The starting design was a nanobody that lay along the strands of a DUF1987 domain-containing protein from Desulfobacter. All structures and changes in binding described here were computed; none was measured.

Target: MDAPNIAATEDTPLVKFDSEDRSLTIRGNSFPENTFVFYKPIISWLEGYLVSDLPGVFVLNMDIGYYNSSSSKVYMNIFNLLSNKGTEGCAIVVNWYYDSEDEDAHEDGEEFRMGMESITFNIVSKDLS

Starting nanobody: QVQLQESGGGLVQAGESLRLSCAASGGFSGFENVGWFRQAPGKEREFVASINLENKTTYAMDFVKGRFTISRDNSKNTLYLQMNSLKPEDTAVYYCAAKTTDVVFFRPGGEYYWGQGTQVTVSS

Predicted complex (target, then binder):
């Protein structure tokens, strides 16, 4: 499977894997016309990548602005997949970035973090100057 | 080649303030993100706060939001961490770090340039 390397559009985020950093970044806005079609190859890649015996830490950077409810459900599914891998002993970090003025995004991050004790789930404020 | 040197650590009482400094011998040219990590005894090193040098966006872990402020003096090639309302749980060695990519600092064993650290001890 090819690693994600998807440029951002007005309605869909950048999705890019960096093999040297072992990091997947999802950055931008997420209002795809068909959310399942957009995210399916990304989730399929994650499932394949995380079953390989790779040493070290995997990092997911969630740097999302506006997103629709179907994207939110996909993110919960991704976090559940990562949490299951964490209980199996994989070292996993999720970074949830939110604009310091966006209280809704802050609350969403806190809700996603609930029950994710098997992985490191960070809530990181951004202050745009 | 680049050497990072922290200073400004020490022993303070809970509720007091401290300002950490990080000087870069060759400046921060060529780095995209610079920031601070900390490590308490028996714990893993953790990200605290950083600044993107290109767009000036600052990032901070929620547990320090509103208490710690990161800033930079371009004329002196110096990075600062202003730490207010200090608590005993802030006791740690604080490390300055720099990275050449726009990814926010958080990857154990990642390709960072590290300082040697400065001890901060907050007594109750």

With each chain numbered sequentially, not by an antibody scheme, binder Thr58 in CDR2 and framework residues Ala60 and Asp62 paired backbone to backbone with target Asp127, Ser125 and Ile123. The binder's CDR3 reached across the target from Tyr97 to the loop carrying Asp21. Each mutant was made from, and compared with, the best design so far, called the reference.

The swap T57H changed a CDR2 threonine that rested against target Leu128. Computed binding went down. Histidine still met Leu128, and binder Lys65 gained contact with target Ser100, but the salt bridge from binder Asp102 to target Arg27 disappeared. The polar ring may have been a poorer neighbour for leucine.

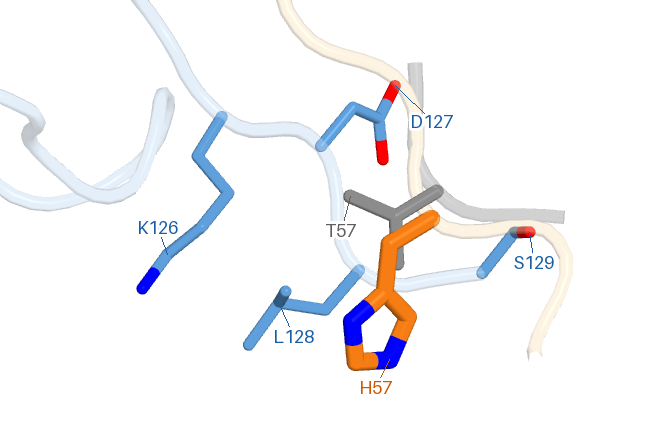
T57H, with the old side chain gray, the new one orange, and target Lys126, Asp127, Leu128 and Ser129 blue. These views use one predicted model apiece and draw its polar contacts as dashes; the text follows the consensus of the predictions, so the two can differ.

K99R+F105Y altered two CDR3 residues: Lys99, which formed a salt bridge with target Asp21, and Phe105, which had no lasting partner. The modelled interface improved, and this mutant became the reference. Arg99 kept the bridge, while Tyr105 settled against target Val93 and Asn95. A ring with a hydroxyl plausibly suited this partly polar surface, although neither swap was tested alone.

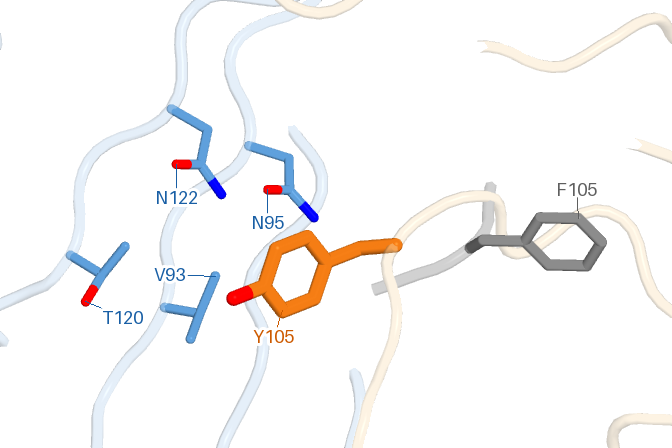
F105Y beside target Val93, Asn95, Thr120 and Asn122.

In Y59W+T101Q, the CDR2 tyrosine being replaced lay against target Tyr97 and Lys126, and the CDR3 threonine grazed target Asp21. The pair came out behind in the prediction. Tryptophan kept the same partners, and glutamine only brushed target Glu20 and Asp21, so the contacts did not explain the decline.

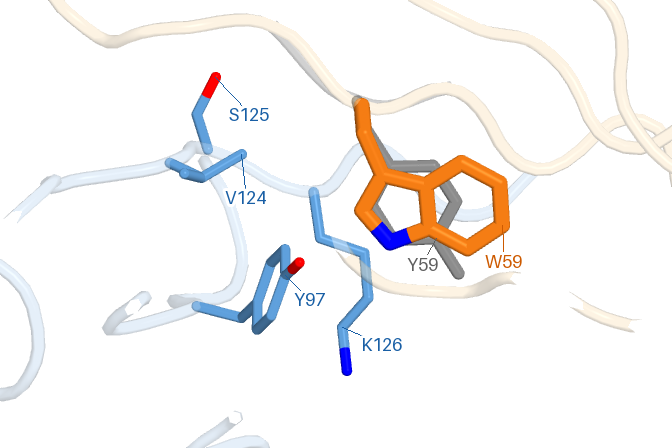
Y59W with target Tyr97 and Lys126.

T58R placed arginine at the CDR2 position whose backbone hydrogen-bonded to target Asp127. Computed binding fell sharply, and the nanobody could no longer be placed reliably on the target. One inference is that a long, charged side chain disturbed the pairing of the two backbones.

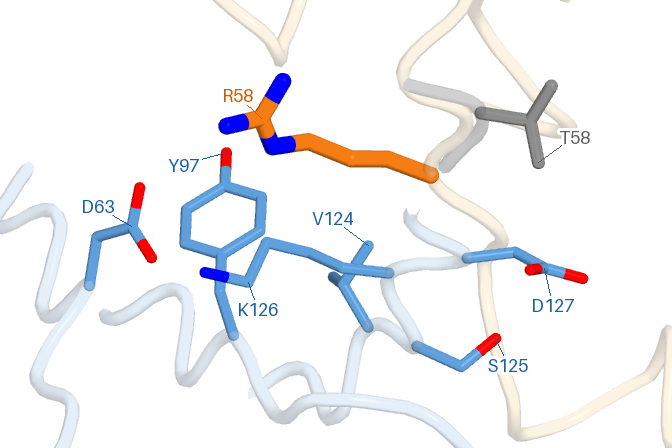
T58R laid onto the reference pose, near target Tyr97, Lys126 and Asp127.

Y105F+R107P involved binder Tyr105, on target Val93 and Asn95, and binder Arg107, which hydrogen-bonded to the target backbone at Asp21 and Val57 and leaned on Asp21 and Val59. Predicted binding was about unchanged, and the reference stayed. Phe105 now met target Asn61, while proline only skimmed Asp21 and Val59. Because Arg107 had also sat near the target's positive Arg22, relief of repulsion might have offset the lost contacts.

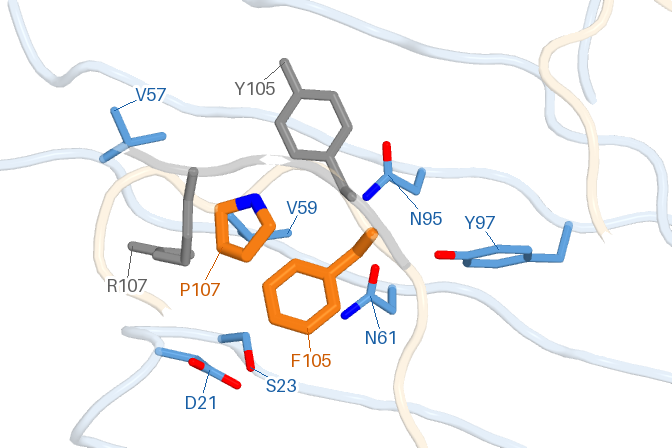
Y105F+R107P among target Asp21, Val59, Asn61 and Asn95.

Y105R+P108V exchanged the same tyrosine, together with a CDR3 proline in light contact with target Val57. This mutant was far inferior by the score and gave no dependable binding geometry. Loss of the aromatic ring, or of proline's restraint on the loop, could have been responsible.

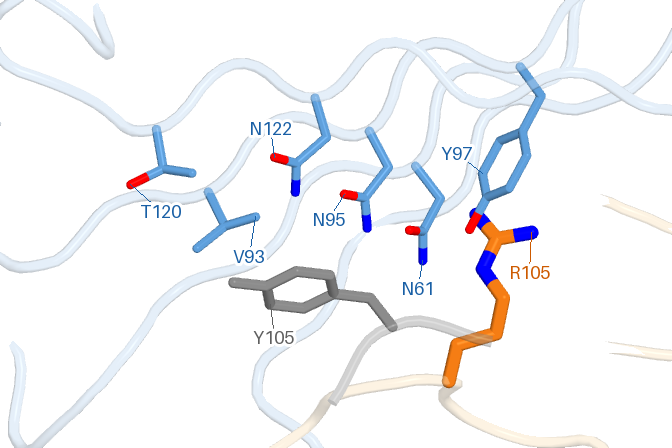
Y105R superimposed on the reference pose, with target Val93, Asn95 and Tyr97.

Y59S+V104S put serines in place of two binder residues that met target Tyr97, with Tyr59 also lying against target Lys126. The modelled interface deteriorated severely, leaving the pose uncertain. Small polar side chains probably could not cover the target's ring, though the share of each swap was unknown.

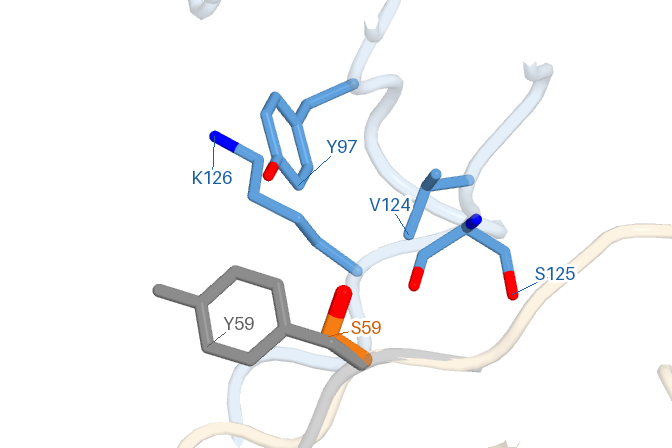
Y59S laid onto the reference pose beside target Tyr97 and Lys126.

T58G+D102S removed the side chain of the threonine paired with target Asp127 and shortened the CDR3 aspartate bridged to target Arg27. The combination was expected to reduce affinity. Glycine preserved the backbone hydrogen bond, but serine scarcely reached Arg27. Added flexibility in the paired segment, the missing salt bridge, or both may have been the cost.

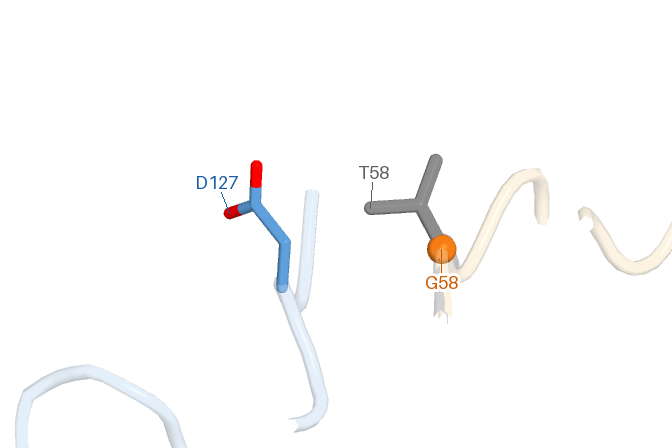
T58G opposite target Asp127.

T58Y+V103K+Y105S changed that threonine again, along with binder Val103, at the fringe of target Asp21 and Ser23, and the tyrosine on target Val93 and Asn95. It came out far behind in the prediction, with no trustworthy pose to inspect. Bulk at position 58, a new charge at 103 and loss of the ring at 105 were all possible causes.

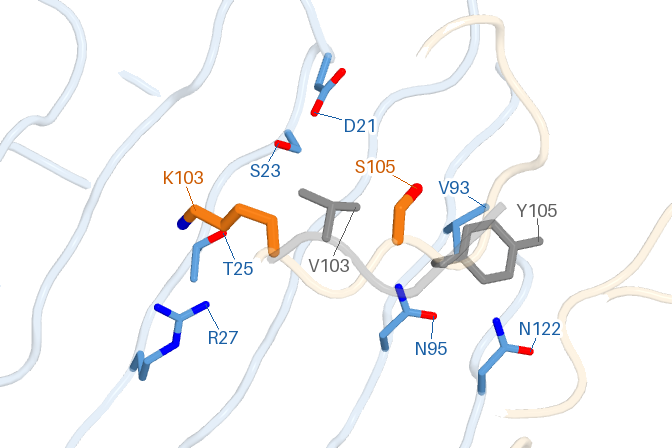
V103K+Y105S overlaid on the reference pose, with target Asp21, Ser23, Val93 and Asn95.

T57S+T58V replaced the adjacent CDR2 threonines that met target Leu128 and Asp127. Computed binding declined. Both contacts survived; binder Asn55 and Phe106 gained backbone hydrogen bonds to target Ser129 and Tyr97, while binder Lys65 came away from target Ser125. These shifts offered no clear explanation.

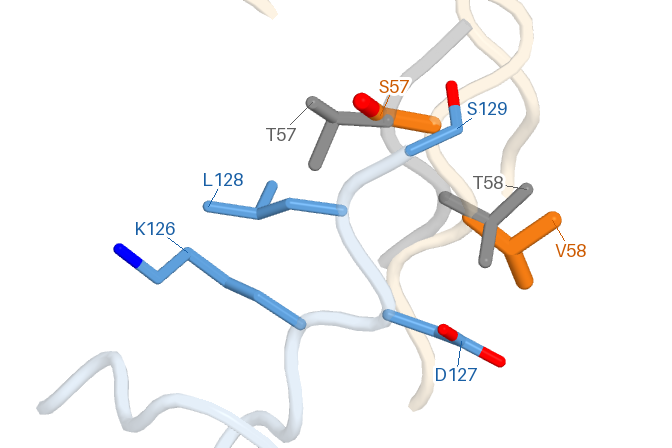
T57S+T58V alongside target Asp127 and Leu128.

D102N neutralized the binder aspartate that formed the salt bridge with target Arg27. By the score it was roughly level with the reference, and it was not carried forward. Asparagine made no persistent target contact, while binder Lys65 gained packing against target Tyr98. The bridge apparently contributed little, as is common for ion pairs exposed to water. This made glycine the likelier cause of the earlier T58G+D102S result.

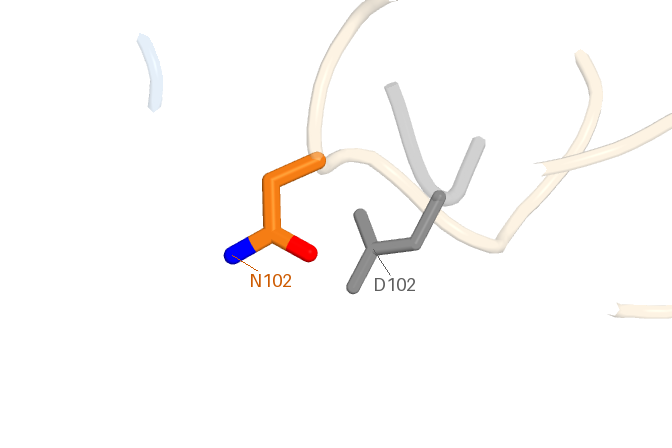
D102N, with the old binder laid onto the new pose and no target residue near enough to draw.

V104K+P108V replaced the CDR3 valine on target Tyr97 and the proline grazing target Val57. A large loss of affinity was predicted, and no reliable pose emerged. Lysine may have been unsuited to a nonpolar contact, but both mutants containing P108V fared very poorly, so altered loop shape was also plausible.

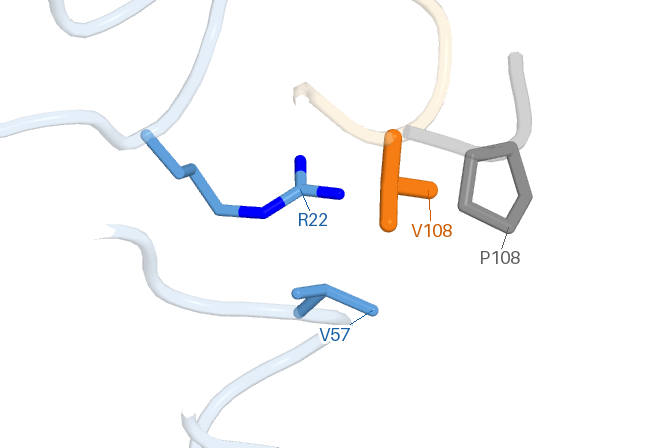
P108V placed on the reference pose, near target Arg22 and Val57.

R107S shortened the CDR3 arginine that bonded to the target backbone at Asp21 and Val57, close to target Arg22. Computed binding went up, making this the new reference. Serine made only glancing contact with target Asp21 and Val59, and binder Pro108 came to rest on Val59. Removing the repulsion between arginines, or giving the loop room to settle, may have outweighed the lost hydrogen bonds.

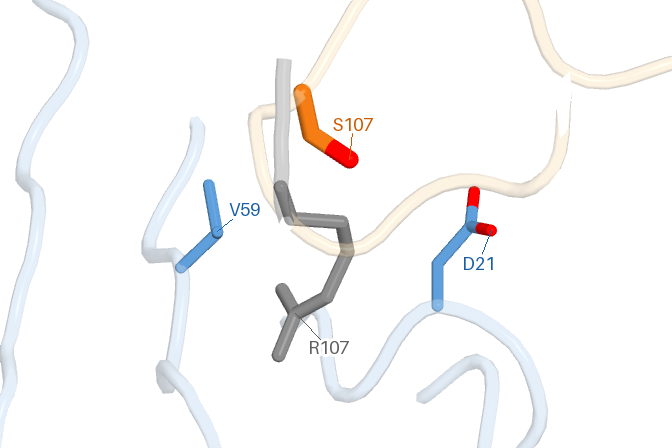
R107S by target Asp21 and Val59, with the old binder laid onto the new pose.

N52D+K56S+T57I lay entirely in CDR2, where Asn52 had no regular target partner, Lys56 brushed target Asp127, and Thr57 rested on target Leu128. The mutant came out ahead in the prediction and became the reference. Asp52 remained out of steady contact, Ser56 brushed Asp127, and Ile57 lay against Leu128. A better hydrophobic match between isoleucine and leucine was a reasonable explanation, but no mutant isolated it.

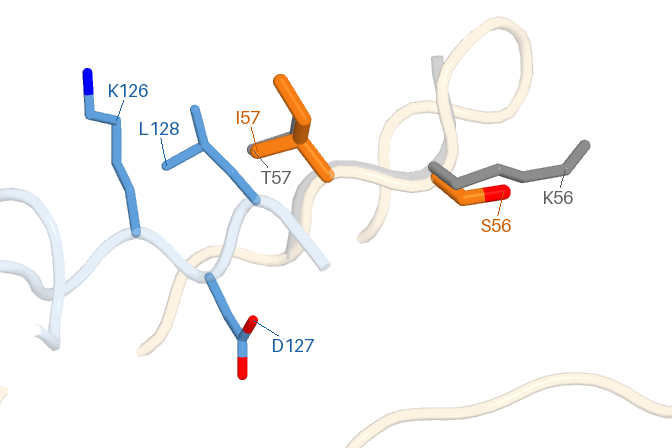
K56S+T57I next to target Lys126, Asp127 and Leu128.

S107Y+P108Y+G109Y put consecutive tyrosines into a CDR3 stretch that lightly touched target Glu20, Asp21, Val57 and Val59. The modelled interface deteriorated. Tyr107 hydrogen-bonded to Asp21 and lay against it and Val59, Tyr108 met Val57, and Tyr109 found no stable partner. Binder Tyr105 meanwhile lost a contact it had acquired with target Thr25, suggesting that the bulky rings gained local contacts at the expense of the loop's overall fit.

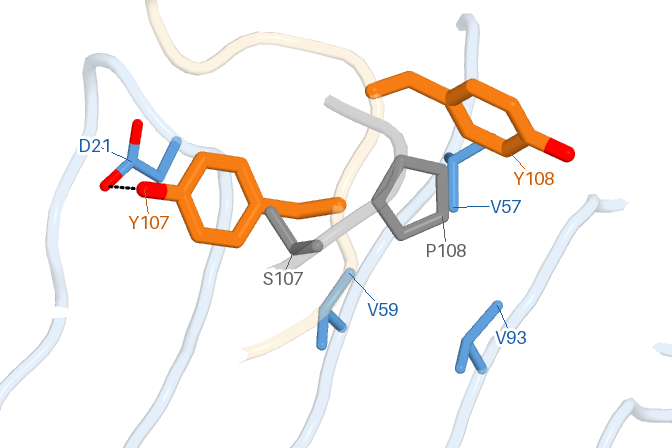
S107Y+P108Y with target Asp21, Val57, Val59 and Val93.

The best design therefore carried N52D+K56S+T57I+K99R+F105Y+R107S. It was far superior to the start by the score, and its interface was predicted with confidence.

Its sequence: QVQLQESGGGLVQAGESLRLSCAASGGFSGFENVGWFRQAPGKEREFVASIDLENSITYAMDFVKGRFTISRDNSKNTLYLQMNSLKPEDTAVYYCAARTTDVVYFSPGGEYYWGQGTQVTVSS

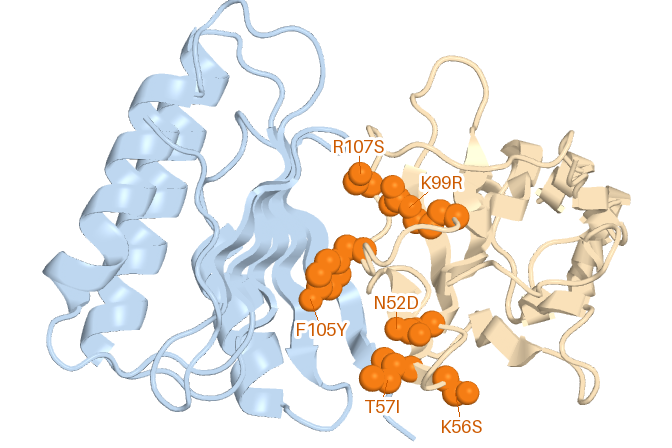
The whole final complex, with the target pale blue, the binder pale orange, and side chains that differ from the start as orange spheres.

For this target, the predictions favored a binder that kept the backbones of Thr58, Ala60 and Asp62 paired with the target strand from Ile123 to Asp127. Around that pairing, binder Ile57 offered a nonpolar surface to target Leu128, Tyr59 covered target Tyr97 and Lys126, and Met61 met target Asn122. Binder Asp62 and Lys65 hydrogen-bonded to target Tyr98, with Asp62 also reaching target His106. In CDR3, the favored design had a positive residue at 99 facing target Asp21, a small serine at 107, and tyrosine at 105, which ended up against target Thr25, Asn61, Asp63 and Tyr97 with a hydrogen bond to Asp63. The charge at binder position 102 appeared dispensable. The predictions argued against histidine at 57 and replacement of Thr58 and, on the evidence of combined swaps only, against changing Tyr59 or Pro108, making Val104 polar, removing the ring at 105, or filling 107 to 109 with aromatic side chains.